# Mutating a minibinder against ribosome maturation factor RimM

The target is ribosome maturation factor RimM from Acidobacteriota.

Target sequence: MTPGGPEDWVVVGRVVRPHGLGGEVSVEVLTDFPSRFDAGHDLFRVAPGGDLGKLTVESSRPHGERLLVRFAGVASSSEAEGLRGAELLVAPGDEPERPPGYFFHWELRGFAVVDTAGLPLGTAGDIVEAGGLPLLVVETPAGERDVPFRAPIFVSADAEERRVVLDPPEGLLD

Starting binder: SSKYPGYSTSLADNYLNTDFAALEEKSIPYFEIVLKNIEKLLKSGYLTLKEFRILEKKRKLLIKIIAKKKAEQ

Computed backbone of the complex, before any changes:
């Protein structure tokens, strides 16, 4: 995919501030795959004028909850200051196969369904559609209910906890 | 029609399409759950710059909504 512009590129980090006098920057890591910051990898930011500018990683090292990163050609604190606040980007299509927070229609089967206070509402079945509206099938003690599976009734789903959180209006599940 | 075809739903699409300012009557737990999930999405490395900037604005709004509601308790 040739990107149509920088807004379609994927965010993996953000430069917080310069670190020291030698051109390093402190970087907030915004990816589950921090190897993107290994030496030799290319990152990008939106340059003045709106085009993508390449930032090749020369080195990175942990520093608290952040990384200290040196980019090629950034050798002073003055040059590092020019990167303050930059979103660090990679080309789209390089993501791993399983995006977090996306679910197949059958994948929620058996998840506990709770409200925002954690009170049980039932057990999740399939996601089905009625006229383009996704519905979650919920098995309740009173029987099966089809619940709109879209915000604000849908709050969250978590595959590791096997849990769906709903905020249904009063009476919807009666 | 999410950017990952074949999936039936996504957290990111739901939150991108939600006007949380219009939902201030929702409970503190509602907003805290959404905030936690937005923060997880922002650190995932899957968001385009456009999506990232939208969710970051919503994160800031949610922090303000939660703080206001807690101050009213």
């Amino acid at each position: 995919m040739t990107p149509g512009g920088p807004e379609d590129w994927v965010v993996v980090g953000r430069v917080v501030r310069p670190h020291g006098l030698g051109g390093e920057v402190s970087v907030e890591v915004l990816t589950d795959f921090p190897s993107r910051f290994d030496a030799g990898h290319d990152l990008f930011r939106v340059a003045p004028g709106g085009d993508l500018g390449k930032l090749t990683v020369e080195s990175s090292r942990p520093h608290g909850e952040r990384l200290l990163v040196r980019f090629a050609g950034v050798a002073s604190s003055s040059e590092a200051e020019g990167l303050r606040g930059a979103e660090l980007l990679v080309a789209p299509g390089d993501e791993p196969e399983r995006p977090p927070g996306y679910f197949f229609h059958w994948e929620l089967r058996g998840f506990a369904v709770v409200d925002t206070a954690g009170l049980p509402l039932g057990t999740a079945g399939d996601i089905v559609e009625a006229g383009g509206l996704p519905l979650l099938v919920v098995e309740t003690p009173a029987g099966e209910r089809d619940v709109p599976f879209r915000a604000p009734i849908f709050v969250s789903a978590d595959a590791e906890e096997r849990r769906v959180v709903l905020d249904p209006p009063e009476g919807l599940l009666d | 029609s999410s950017k990952y075809p074949g999936y039936s739903t996504s957290l990111a699409d739901n939150y991108l399409n939600t006007d949380f300012a219009a939902l201030e009557e929702k409970s503190i737990p509602y907003f805290e759950i959404v905030l936690k999930n937005i923060e997880k999405l922002l650190k995932s490395g899957y968001l385009t710059l456009k999506e990232f900037r939208i969710l970051e604005k919503k994160r800031k709004l949610l922090i303000k909504i939660i703080a206001k509601k807690k101050a009213e308790q």

Every structure and binding effect here is a computer prediction, presumably a reasonable guess, and none has been measured.

1. What do Y30→H and Y46→D do to the starting binder? Computed binding drops sharply. Originally, Y30 in helix 2 rests against target T116, V155 and D167, while loop residue Y46 lies among target F33, P96, P99 and P100. The mutant cannot be placed reliably on the target. Putting a charge in that nonpolar patch may be costly, but either mutation could be responsible.

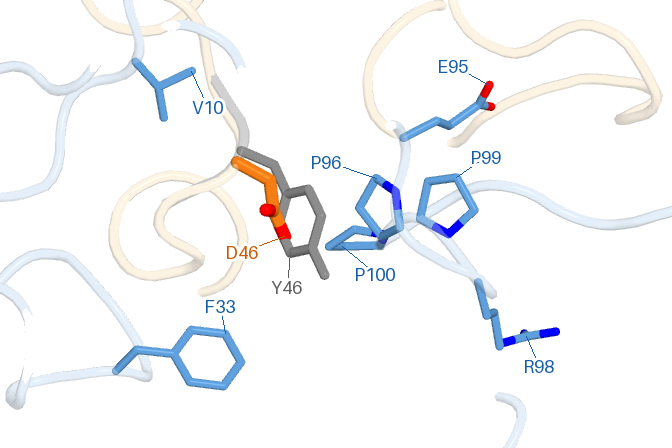
Y46→D, with the old side chain gray, the new one orange, and target residues including F33, P96 and P99 blue. Throughout, dashed lines are the polar contacts of just the one model drawn; the discussion ignores those that don't recur across predictions.

2. How do the loop mutations K26→N and G45→Y fare? The calculation strongly disfavors them. Binder position 26 trades a salt bridge with target D167 for a hydrogen bond and leaves target P152. Position 45 loses its backbone hydrogen bond to target L30, touching P100 instead. Both exchanges plausibly hurt, and the starting design remains the running best.

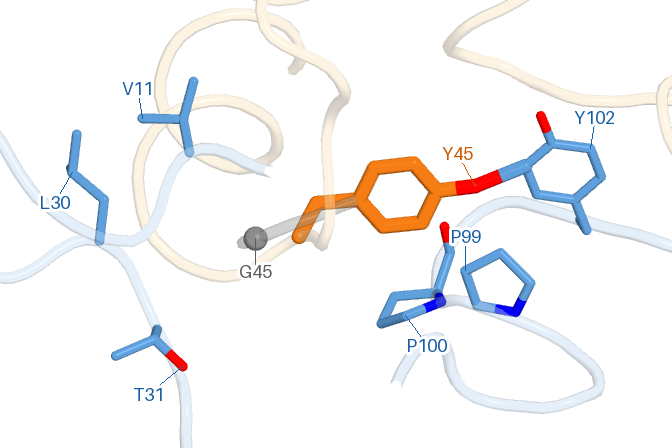
G45→Y with target L30, T31 and P100.

3. What about L49→P in helix 3? Computed binding holds about level, and the mutation is not kept. Proline, which has no backbone NH, loses leucine's hydrogen bonds to target E7 and W9. It still touches target V11 and L89, so those nonpolar contacts may matter more here.

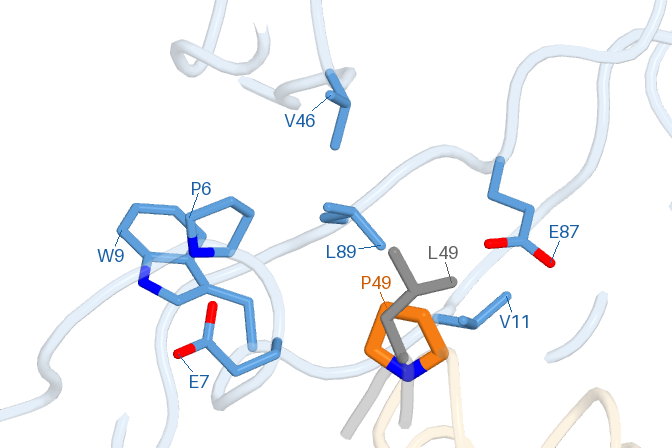
L49→P with target E7, W9, V11 and L89.

4. Does pairing L42→F with E56→Q make a difference? The modelled interaction gets weaker. Position 42 in helix 2 only grazes target L30 with either side chain. In helix 3, neutral glutamine gives up the salt bridge from E56 to target R14, a plausible cause that this step does not isolate.

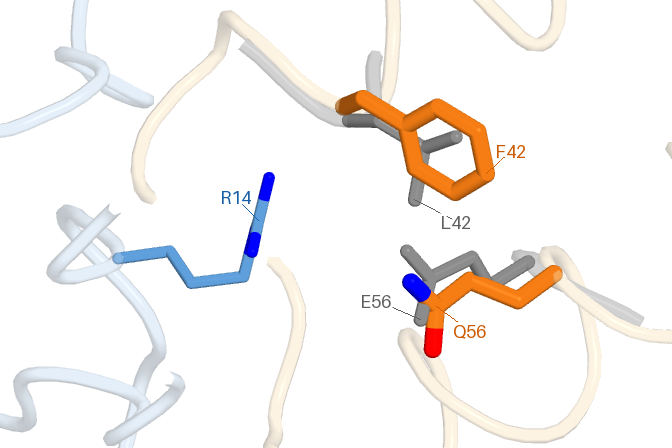
E56→Q and L42→F with target R14.

5. What happens with K3→R in the binder's opening loop? Computed binding goes up, giving a new running best. Lysine only brushes target Y102, whereas arginine forms a salt bridge with target E95. The charge is the same, so arginine's longer reach and broader charged tip probably explain the gain.

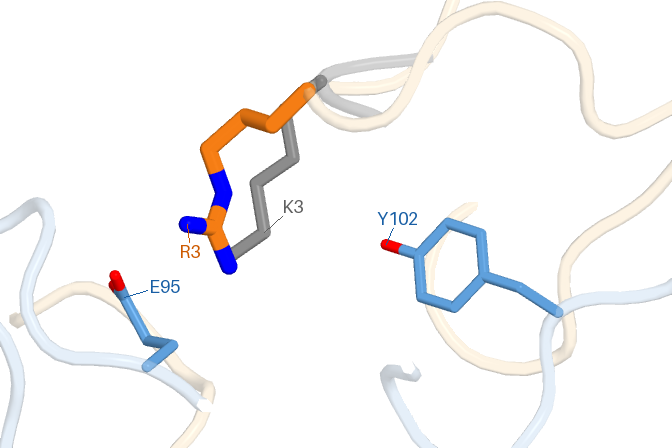
K3→R with target E95 and Y102.

6. Where do R3→P and S8→T lead? By the model, this design is far less likely to bind. Proline touches target Y102 but forfeits the salt bridge to E95. Threonine keeps serine's hydrogen bonds to the backbone of target F103 and H105, although neighboring binder T9 loses its packing against F103. Either mutation may contribute.

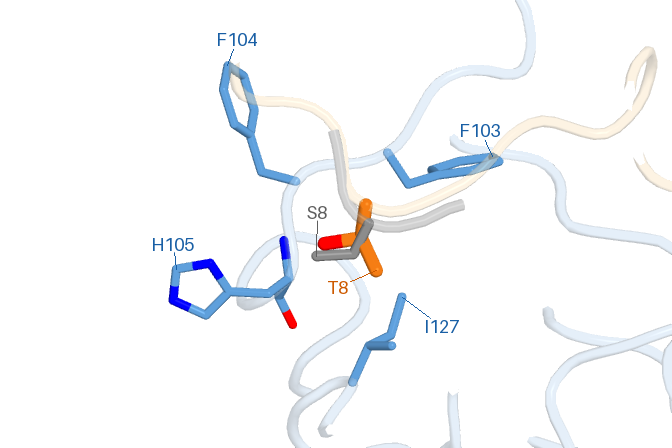
S8→T with target F103, H105 and I127.

7. How does the same loop respond to Y4→W and G6→I? Computed binding goes down. Binder Y4 sits against target P99 and Y102, but neither new residue holds a lasting contact. Binder Y7 also leaves target P99, Y102 and F103 for a backbone hydrogen bond with H105, suggesting that the added bulk rearranges the loop.

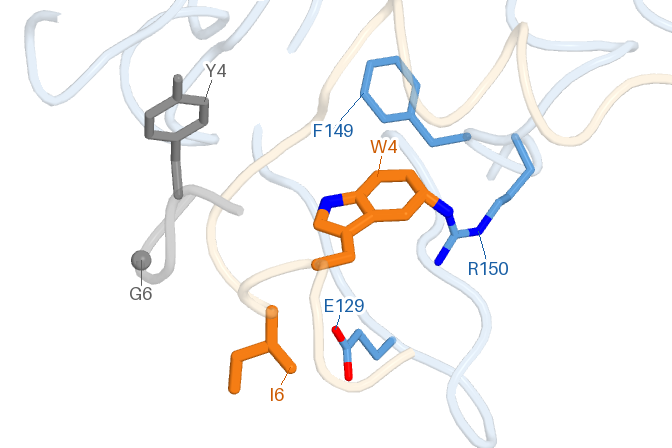
Y4→W and G6→I, with the old binder overlaid on the new pose, and target E129, F149 and R150.

8. What comes of L41→I and F52→Y? The calculation disfavors the pair. Position 41 loses a glancing contact with target P100, while tyrosine in helix 3 meets target V11, L30 and E87 just as phenylalanine does. Nearby, binder E56 loses its salt bridge to target R14, which may account for the decline.

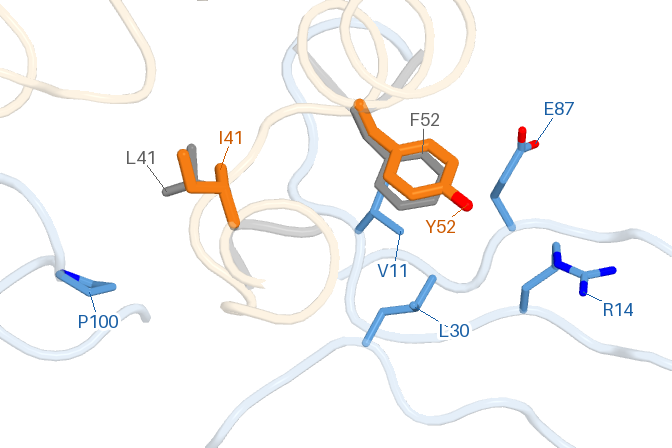
F52→Y and L41→I with target V11, R14, L30 and E87.

9. Does N14→Q in helix 1 change anything? The modelled interaction is about as strong as before, so the running best keeps asparagine. The longer glutamine retains the hydrogen bond to the backbone of target A151, adds another to F149 and touches R150. Extra contacts do not always bring a predicted gain.

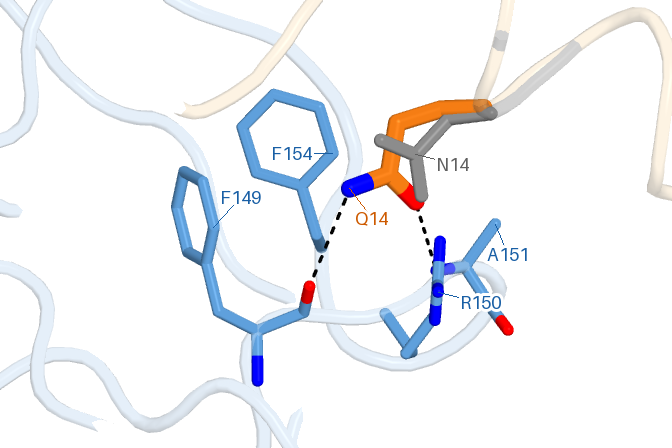
N14→Q with target F149, R150, A151 and F154.

10. And if N14→Q comes with T9→F? The calculation favors this pair, and both join the running best. Phenylalanine keeps threonine's contacts with target F103, I127 and F149 and extends to L108, F154 and A157, apparently filling a hydrophobic pocket. Q14 again bonds to the backbone of target F149 and A151. Since N14→Q alone makes little difference, F9 probably drives the gain, though the two may cooperate.

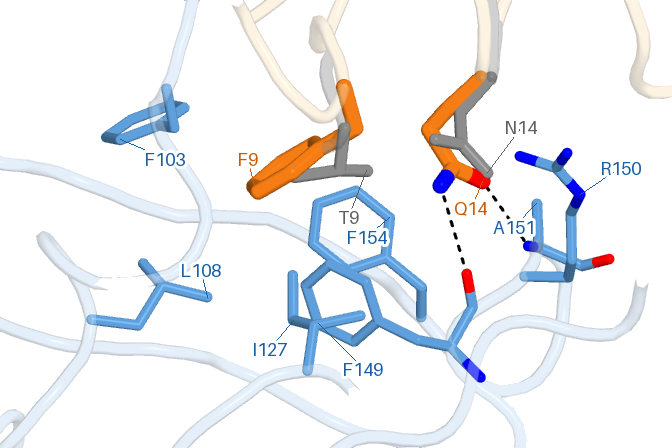
T9→F and N14→Q with target F103, L108, F149 and F154.

11. What does F9→P do? The modelled interaction weakens. Proline touches target P134 in place of the pocket, and the backbone hydrogen bond to target F103 disappears. Binder S8 also lets go of target H105. Proline's small ring and missing NH seem ill suited to a site that uses both side chain and backbone.

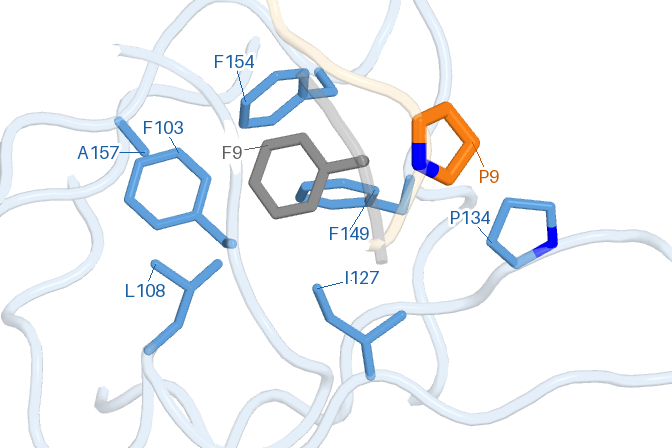
F9→P with target F103, I127, P134 and F149.

12. How does Y46→I turn out? The design is more likely to bind, by the model, and becomes the running best. Isoleucine keeps target P96, P99 and P100 and adds Y102, giving up F33, E95 and R98. Meanwhile, binder Y4 reaches target E95, and binder Y7 hydrogen-bonds to the backbone of target E97. A compact nonpolar side chain may let these loops settle together.

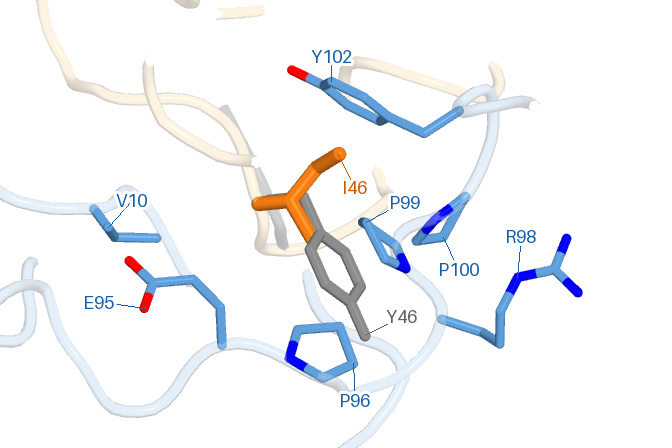
Y46→I with target P96, P99, P100 and Y102.

13. What is the effect of L49→E? Computed binding falls. Glutamate keeps none of leucine's contacts with target E7, W9, V11, E87 and L89. With proline tolerated here, the likely problem is a negative charge on a nonpolar patch flanked by the target's acidic E7 and E87.

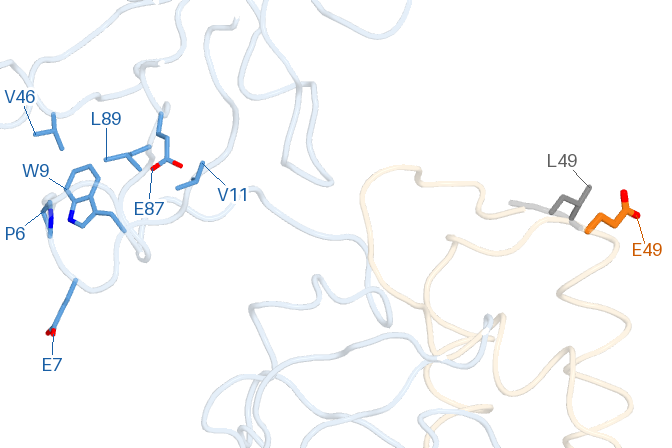
L49→E with target E7, V11, E87 and L89.

14. What happens when Y7→I accompanies F52→E? The modelled interaction gets much weaker. Isoleucine loses tyrosine's hydrogen bond to target E97 and its contacts with P99, Y102, F103 and F104. Glutamate gains a salt bridge to target R14, but leaves V11 and L30 and sits near the like-charged E87. Losing either aromatic ring could explain the drop.

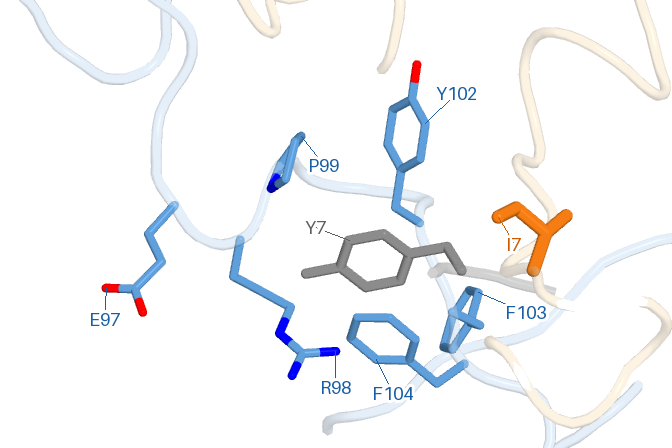
Y7→I with target E97, P99, Y102 and F104.

15. Does K26→R shift the balance? Computed binding is essentially unchanged, and lysine stays. Arginine reproduces its contact with target P152, along with the salt bridge and hydrogen bond to D167. Either long, positive side chain appears to serve.

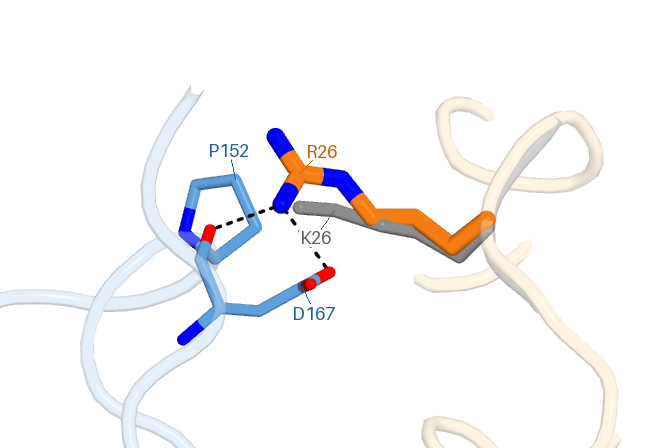
K26→R with target P152 and D167.

16. How about F9→D? The calculation heavily disfavors it. Aspartate merely skims target Y102 and R150, losing phenylalanine's pocket contacts and backbone bond to target F103. Burying a carboxylate means stripping away its water, which a hydrophobic pocket presumably cannot repay.

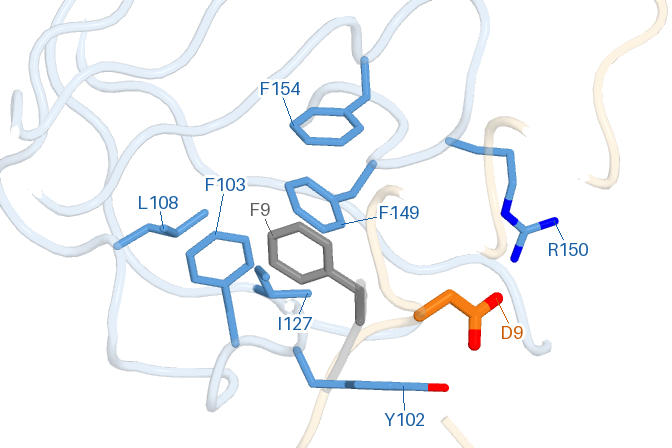
F9→D with target Y102, F103, F149 and R150.

17. What follows from G45→T? By the model, binding becomes less likely. The backbone hydrogen bond to target L30 gives way to a faint contact, and binder K43 loses its backbone bond to target T31. Tyrosine at 45 also lacks the L30 bond, suggesting that this loop needs glycine's small size or flexibility.

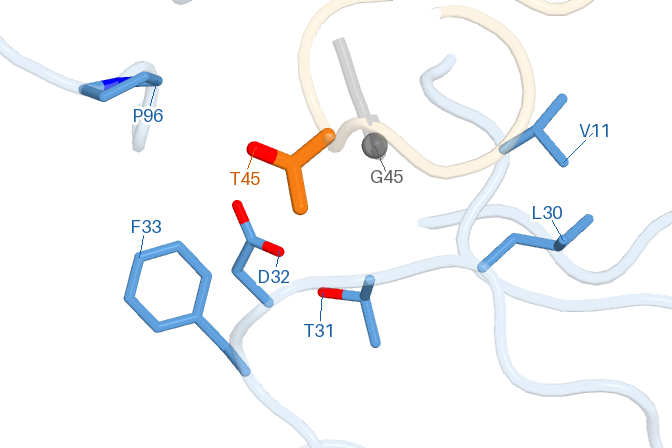
G45→T with target L30, T31 and D32.

The best design overall comes from step 12 and carries K3→R, T9→F, N14→Q and Y46→I. Its computed binding is far stronger than the starting binder's, and its interface is confidently predicted.

Final binder: SSRYPGYSFSLADQYLNTDFAALEEKSIPYFEIVLKNIEKLLKSGILTLKEFRILEKKRKLLIKIIAKKKAEQ

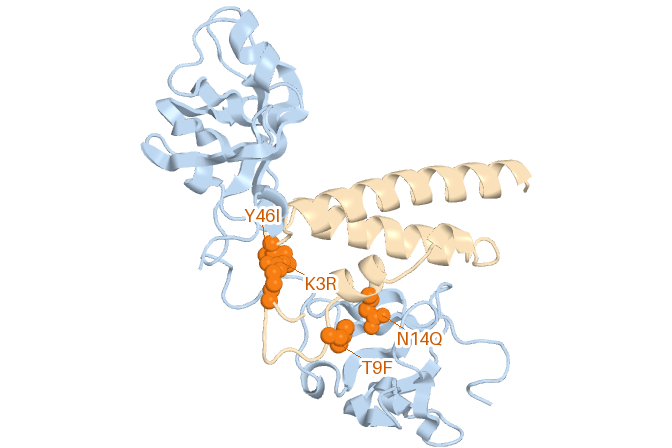
The final complex, with the target pale blue, the binder pale orange and the mutated side chains as orange spheres.

The predictions favor a binder that covers RimM's nonpolar patches. That means phenylalanine at 9 for the pocket around target F103, I127 and F149, isoleucine at 46 against the target's prolines, and a nonpolar residue at 49 beside target V11 and L89. The binder's aromatic Y4, Y7, Y30 and F52 also look worth keeping, though each is changed only alongside another mutation.

Among polar contacts, the predictions favor arginine at 3 for target E95, lysine or arginine at 26 for target D167, and probably glutamate at 56 for target R14. Binder position 14 accepts asparagine or glutamine, and glycine at 45 preserves backbone pairing with target L30. They disfavor acidic residues on the nonpolar patches, proline at 9 and added bulk at 45.